Designing a nanobody against a STAS domain

A mostly helical surface that mixes greasy side chains with polar and charged ones poses an awkward chemical problem. A binder has to shield the hydrophobic parts from water without burying polar groups that have no partner. This was the task for a nanobody (VHH) against a STAS domain-containing protein from Enterobacterales. All structures and binding effects here were computed, not measured.

Target sequence: MSDQLRWELKAEQLCLIGELERETLLPLWQQRELVMERVESIDVSALERVDSGGLALLVHLRQIAIRHGRKPRFTGINDKLNSLIALYNLQKIISSSD

Starting nanobody: QVQLQESGGGLVQAGSSLRLACAATGSGGILVYIGWYRQAPGKQRGMVAIIIFGDVPYYADSVKGRFTISRDNAKNTVYLQMNSLKPEDTATYYCHAYIHYLTDDDVEEYNYWGQGTQVTVSS

Co-folded model of the target and the binder:
């Protein structure tokens, strides 16, 4: 459970749960186009761990949503994830809108 | 600026192996994926094997267990080891990279393609 990635779609919110890392991201990658079809926000508050591959996937999911005409909001960014975002200079791309 | 150069194609008998190489030049951006696509005459270009985010290999079902994708970061080169080749693998193989470039407050997306290398597998 804690070493896996899960997600829930609640209307227009994608909730990511568990680990978003190179070892766990493939199932979401495979379904990325379908999952992001109607998403307007991505809640990351239930992510326990994120690595650089996971962060790159978040950027890619944002780009898919933009292709569908939506600029998604990110909610629930904790201090650890925010530090990773800053390390990769992504503050203007992935920023909290809590 | 990313340029991709393929090598390693050829004519081989069924059951043989080949190794393709894709040398990449250029810099910057977030590498979303890099790898190999192929196109047989009269067919659409399709994914064979890619490395997602520079680290996670992902394969088309038709090549799983026979093909292995790998990367040599020091040489900035991506390899496709193709074992147990079948006539159905005959195609032009293209190196492909999909990259995100950061701007001030946005992301630009670029697709880069090599010129292709021919693989022909005879029965």
């Amino acid at each position: 459970m804690s070493d896996q990635l899960r997600w829930e779609l609640k209307a227009e919110q994608l909730c990511l749960i568990g680990e978003l890392e190179r070892e766990t991201l493939l199932p979401l990658w495979q379904q990325r186009e379908l999952v992001m079809e109607r998403v307007e926000s991505i809640d990351v508050s239930a992510l326990e761990r994120v690595d650089s591959g996971g962060l790159a996937l978040l950027v890619h999911l944002r780009q898919i949503a933009i292709r569908h005409g939506r600029k998604p909001r990110f909610t629930g960014i904790n201090d650890k994830l925010n530090s990773l975002i800053a390390l990769y200079n992504l503050q203007k791309i992935i920023s909290s809108s809590d | 600026q990313v340029q991709l150069q393929e090598s390693g194609g050829g004519l081989v008998q069924a059951g043989s192996s080949l190794r393709l190489a894709c040398a990449a030049t250029g810099s910057g951006g977030i590498l979303v994926y890099i790898g190999w696509y192929r196109q047989a005459p009269g067919k659409q270009r399709g994914m064979v094997a890619i490395i997602i985010f520079g680290d996670v290999p992902y394969y088309a079902d038709s090549v799983k267990g026979r093909f292995t994708i790998s990367r040599d970061n020091a040489k900035n080169t991506v390899y496709l080891q193709m074992n147990s080749l079948k006539p159905e693998d005959t195609a032009t193989y293209y190196c492909h990279a999909y990259i995100h470039y950061l701007t001030d407050d946005d992301v630009e997306e670029y697709n880069y393609w090599g010129q292709g290398t021919q693989v022909t597998v005879s029965s």

Residues are numbered sequentially along each chain, without an antibody numbering scheme. A script chose the substitutions, all in the nanobody, and each trial was compared with the baseline, the best design up to that point.

Trial 1. V32->F/D55->E/V56->D/L102->Y was predicted to destabilize the complex severely. In the starting design, V32 in CDR1 lay against target W29 and H60, D55 and V56 in CDR2 met target R22, and L102 in CDR3 touched target L90. The variant could not be placed reliably, so its new contacts were unknown and no one substitution could be blamed.

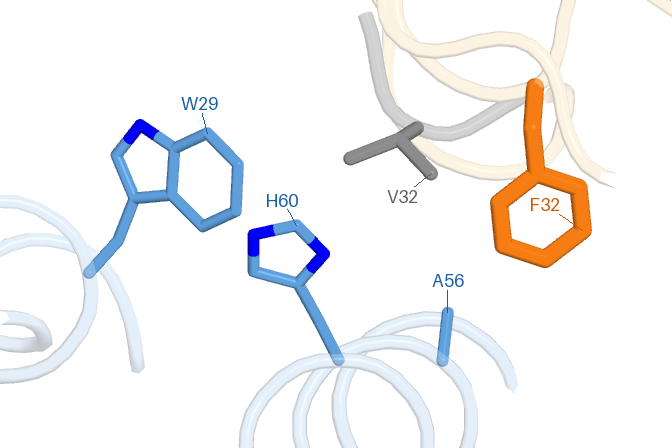
V32->F near target W29, A56 and H60, with the old side chain gray, the new one orange and target residues blue. Dashes in these pictures mark polar contacts in a single prediction; the discussion ignores those that don't recur across predictions.

Trial 2. With L102->F/D106->P, predicted affinity fell sharply. In CDR3, L102 had touched target L90, and D106 had formed a salt bridge with target R62. Proline removes that charge and restricts the backbone, while phenylalanine needs more room than leucine. Either might have mattered, but no dependable model of the complex emerged.

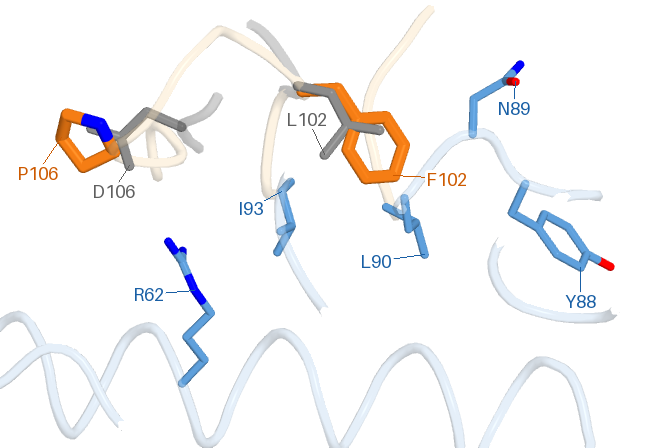
L102->F/D106->P near target R62, L90 and I93.

Trial 3. Y58->D was predicted to stabilize the complex and became the baseline. The CDR2 tyrosine had rested against target L26 and Q30, hydrogen bonding to Q30. Aspartate kept that bond and the L26 contact, while nanobody H100 lost touch with target Q63. A small hydrogen bond acceptor apparently served this spot without the bulk of a ring.

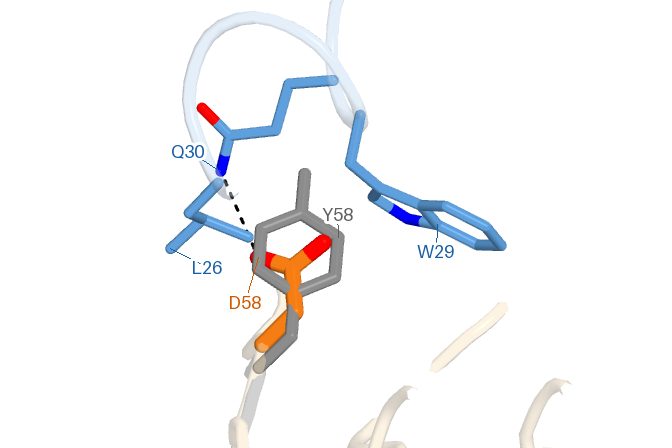
Y58->D beside target L26, W29 and Q30.

Trial 4. V107->W scored below the baseline in the prediction and was dropped. The CDR3 valine had touched target Q63 and I93, and tryptophan reached V59 and L90 as well. However, nanobody H100, D105 and E109 lost interactions with target V59, K92 and Q63, respectively. The large ring may have made its contacts at the expense of the surrounding loop.

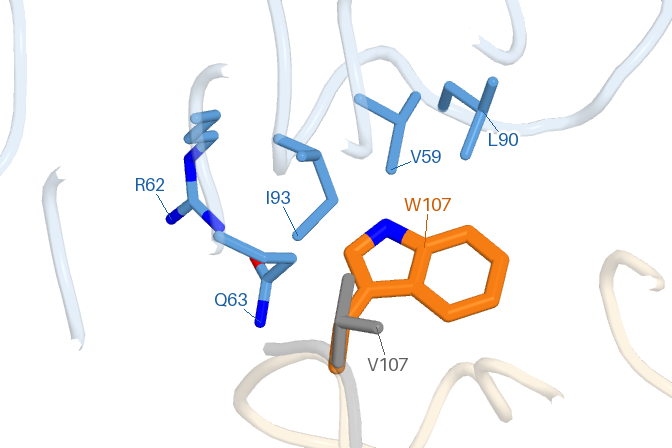
V107->W among target V59, Q63, L90 and I93.

Trial 5. P57->Y/Y98->W was expected to be a much weaker binder. Position 57 in CDR2 only grazed target L26 with either residue, and both aromatics at 98 in CDR3 lay against target H60. Nanobody H100 even gained a hydrogen bond to H60. The contacts did not explain the loss.

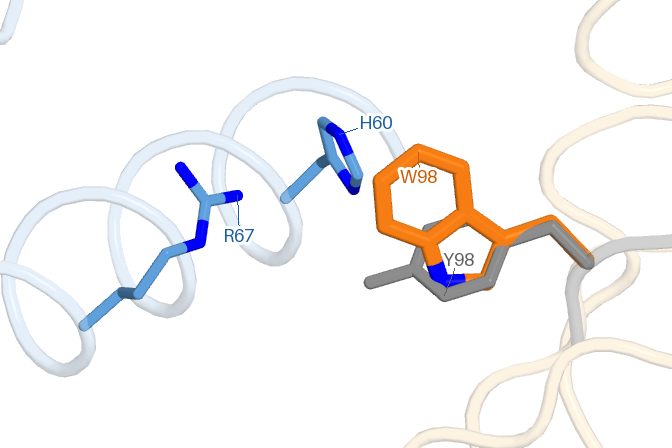
Y98->W near target H60 and R67.

Trial 6. Predicted affinity decreased steeply with I52->L/D58->Y/D104->A/V107->P, and the binding geometry became uncertain. The set undid the favorable change at 58, reshaped a CDR2 side chain lying against target W29, and removed the charge from D104, which had skimmed target K92. It also put a proline where CDR3 met target Q63 and I93. These effects could not be separated.

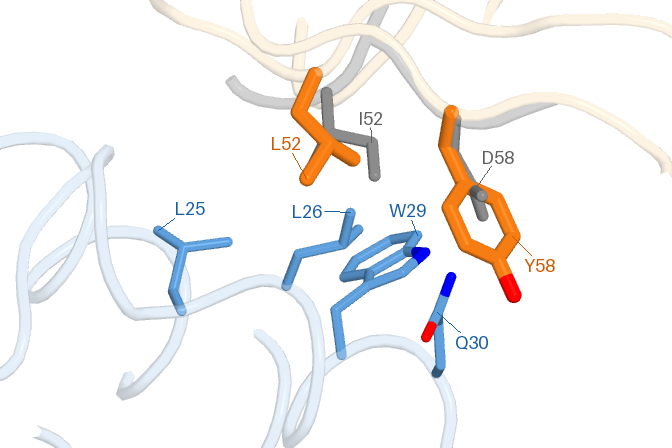
D58->Y/I52->L laid onto the earlier design's pose, near target L26, W29 and Q30.

Trial 7. The modelled V32->T/D55->W/D104->Q/V107->S variant scored far below the baseline. T32 kept valine's contacts, and Q104 stayed marginal. W55 still touched target R22 but could not form a salt bridge, while S107 hydrogen bonded to target Q63 and gave up I93. Losing the charge pair and that hydrophobic contact plausibly contributed.

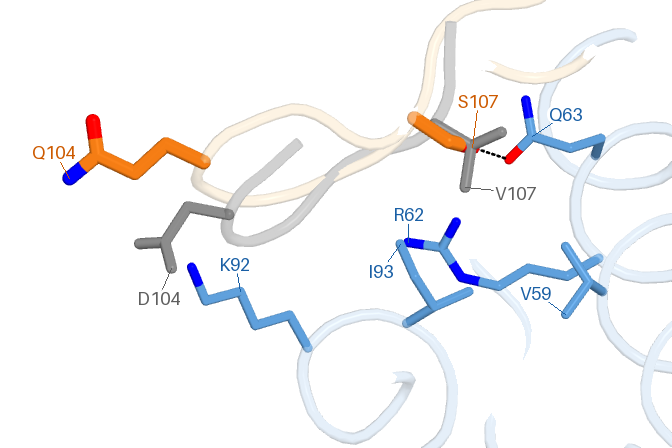
V107->S/D104->Q near target Q63, K92 and I93.

Trial 8. For V32->E/D55->E/Y98->Q/H100->L, predicted affinity increased, and all four were carried forward. E32 left target W29 but hydrogen bonded to H60, and E55 preserved the salt bridge to target R22. Q98 and L100 made only light contact where the old rings had pressed against target H60 and V59. Elsewhere, CDR3 gained a backbone hydrogen bond between D104 and target K92, while L102, D105 and E109 lost interactions. Less crowding around H60 may have helped, although no substitution was isolated.

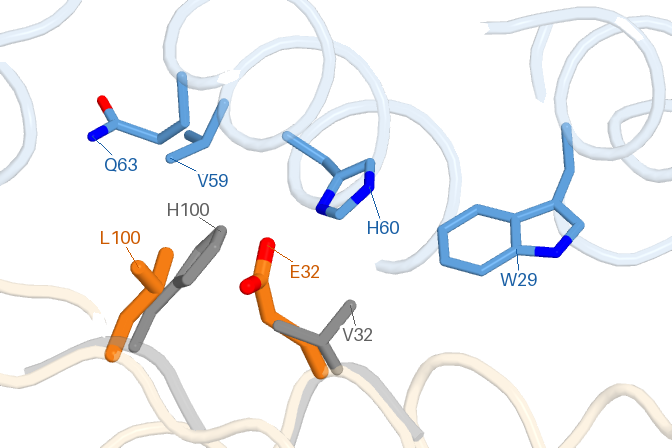
V32->E/H100->L near target W29, V59, H60 and Q63.

Trial 9. F53->L was predicted to destabilize the complex greatly. This CDR2 phenylalanine had nestled among target L25, W29, G53, A56 and L57. Leucine kept L25, G53 and A56 but no longer reached W29 or L57. Being hydrophobic was apparently not enough, and the pocket seemed to need the length and flat face of the phenyl ring.

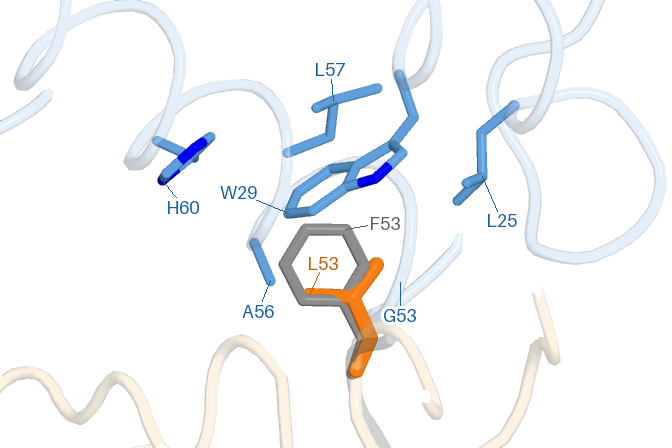
F53->L among target L25, W29, G53, A56 and L57.

Trial 10. A large decrease in predicted affinity followed F53->W/D58->P, with no trustworthy placement of the nanobody. Tryptophan may have been too big for the pocket that held phenylalanine. Proline also removed the side chain that hydrogen bonded to target Q30, so the cause remained ambiguous.

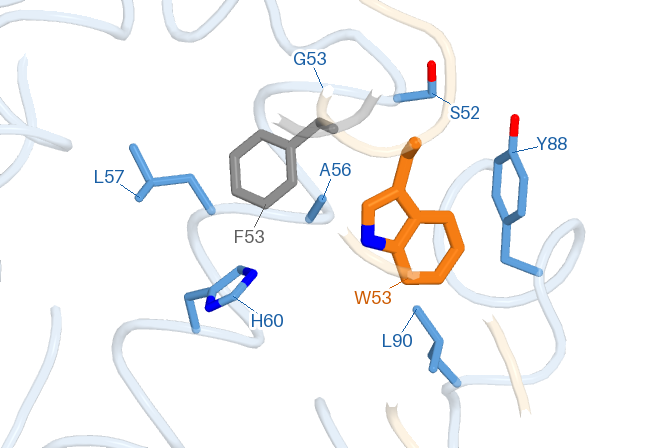
F53->W near target G53, A56, L57 and H60.

Trial 11. I52->L/F53->L/D105->I/D106->E was expected to bind far more weakly, and its pose was unresolved. The baseline residues had met target W29, the hydrophobic pocket, the edge of I93 and R62, respectively. F53->L had already been costly alone, so the result said little about the other three.

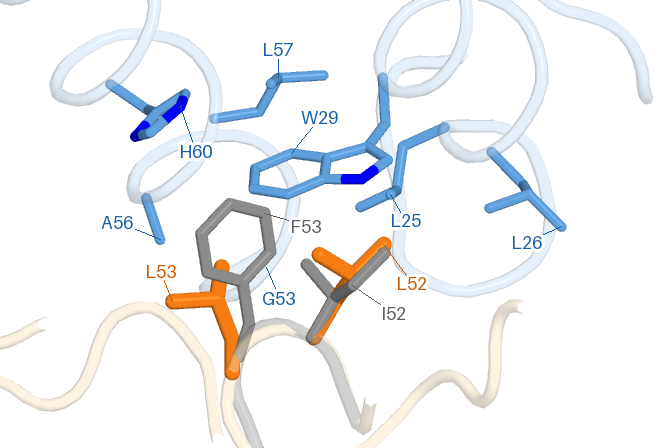
F53->L/I52->L laid onto the earlier design's pose, near target L25, W29, A56 and L57.

Trial 12. D106->Y left predicted affinity about unchanged, and the baseline stayed. Tyrosine gave up the salt bridge to target R62 and merely brushed I93. Nanobody D104 lost its backbone hydrogen bond, but L102 and D105 regained contact with target L90 and K92. The salt bridge thus seemed dispensable, perhaps because the loop could compensate.

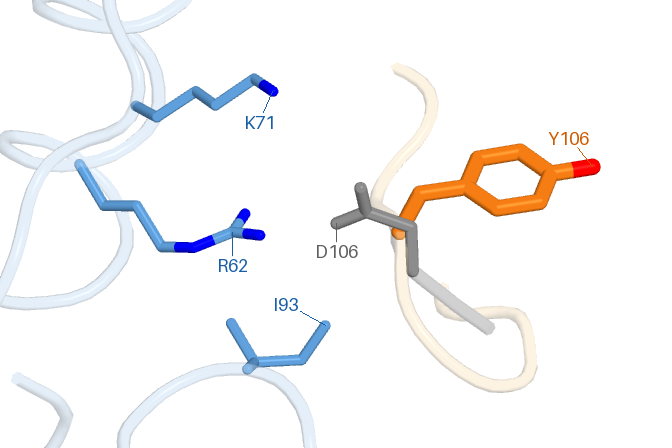
D106->Y near target R62, K71 and I93.

Trial 13. F53->I/P57->G scored far below the baseline in the model. Isoleucine reached only target G53 and A56, while glycine, like proline, hardly met target L26. CDR1 traded the E32 interactions with target H60 for contacts through L31 and Y33. An underfilled pocket was again a likely cause, though glycine may also have loosened CDR2.

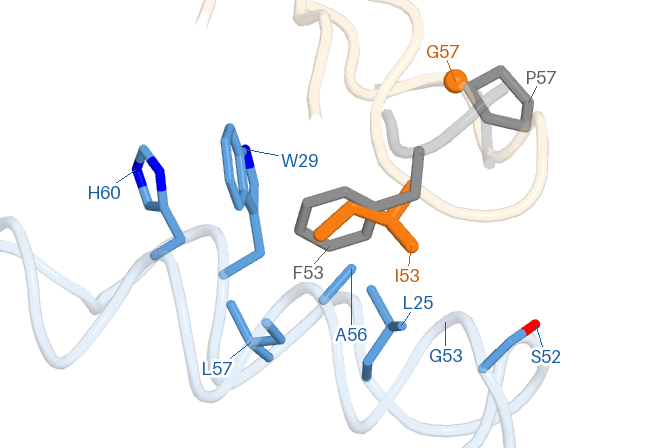
F53->I/P57->G with target L25, W29, G53, A56 and L57.

Trial 14. With E32->V/P57->L, the complex was predicted to be much less stable. Valine regained target W29 but lost the hydrogen bond to H60, and L57 stayed at the fringe of target L26. The nanobody shifted, losing the contact between its I50 and target W29 and the backbone bond between its D104 and target K92. Which substitution moved it was unclear.

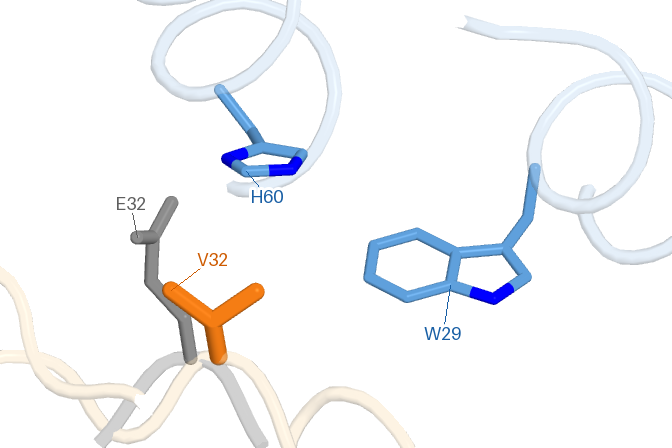
E32->V beside target W29 and H60.

Trial 15. E32->V/Y33->E/P57->A/V107->I was computed to be roughly level with the baseline and was not kept. V32 again exchanged the H60 hydrogen bond for contact with target W29, from which E33 in CDR1 largely withdrew. A57 stayed peripheral, and I107 added target V59 to Q63 and I93. Gains and losses may have cancelled, but neither E32 nor P57 appeared indispensable.

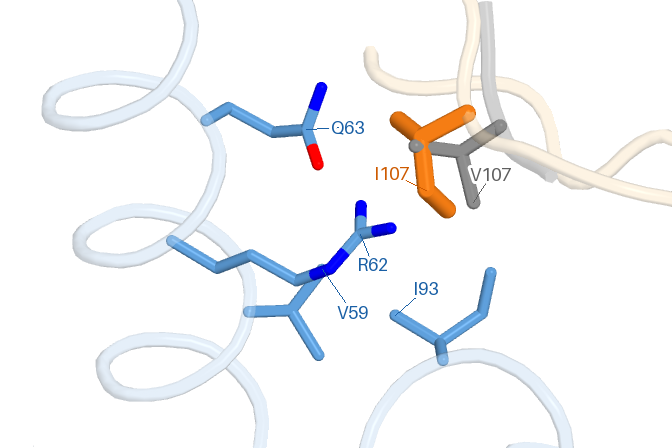
V107->I near target V59, Q63 and I93.

Trial 16. Predicted affinity decreased greatly with D106->G/V107->I. Isoleucine kept valine's contacts with target Q63 and I93, while the R62 salt bridge and the backbone bond from nanobody D104 disappeared. Both had also been lost with D106->Y at little net cost, and I107 had been tolerated in another combination. Added flexibility from glycine was therefore a plausible, unproven explanation.

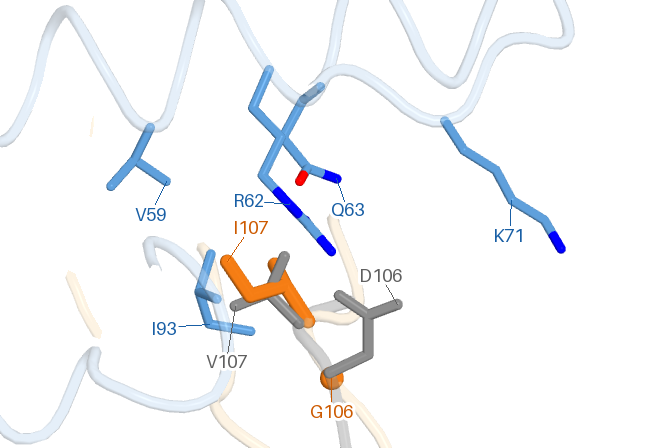
V107->I/D106->G near target R62, Q63 and I93.

Trial 17. Y33->I/V107->T was expected to be a stronger binder and became the baseline. I33 kept tyrosine's contact with target W29. T107 hydrogen bonded to target Q63 while still touching I93, combining what serine and valine had each offered. Nanobody L31 gained target A56, V59 and H60, as E32 left H60 and F53 left L25. The benefit could have come from either loop or both.

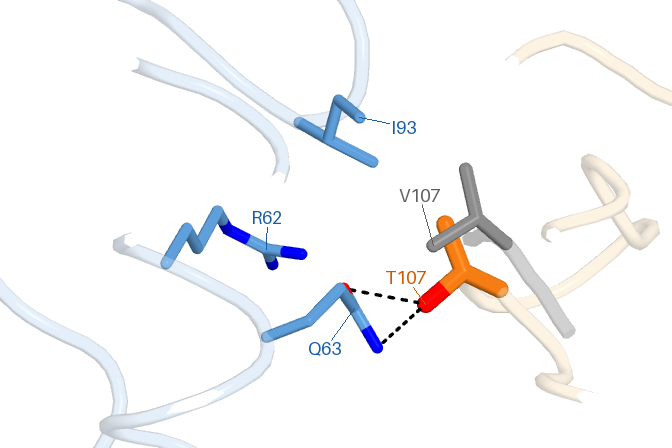
V107->T beside target R62, Q63 and I93.

The best design overall came from trial 17 and carried V32->E/Y33->I/D55->E/Y58->D/Y98->Q/H100->L/V107->T. It was predicted to bind far more strongly than the starting nanobody, and its interface was modelled with confidence.

Final nanobody: QVQLQESGGGLVQAGSSLRLACAATGSGGILEIIGWYRQAPGKQRGMVAIIIFGEVPDYADSVKGRFTISRDNAKNTVYLQMNSLKPEDTATYYCHAQILYLTDDDTEEYNYWGQGTQVTVSS

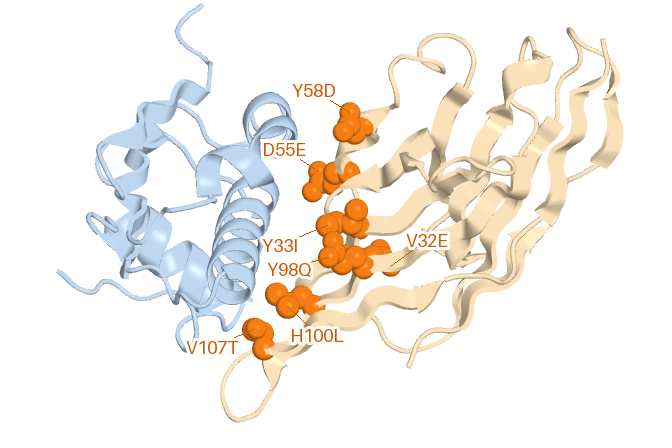
The whole final complex, with the target pale blue, the nanobody pale orange and side chains that differ from the start as orange spheres.

For this target, the predictions favored a hydrophobic core built around nanobody F53, which ended up against target W29, A56, L57 and H60. Aliphatic side chains surrounded it, with nanobody I33, I50 and I52 on target W29, L31 on target A56, V59 and H60, and V56 on target R22 and L25.

Around that core, the models favored an acid at nanobody position 55 for target R22, aspartate at 58 for target Q30, and a compact residue such as threonine at 107 to serve both target Q63 and I93. CDR3 also held target K92 through backbone hydrogen bonds from T103 and D104. Nanobody D106 paired with target R62 and K71, although tyrosine had done about as well there in an earlier baseline. Of the retained substitutions, only Y58->D was tested alone.

The predictions argued most clearly against replacing F53 and, less strongly, against tryptophan at 107. New prolines at 58, 106 or 107, glycine at 106 and large residues at 57 also merit caution, though they appeared only in combinations. Overall, the models favored side chains that matched the size and polarity of their site over those that simply touched more of the target.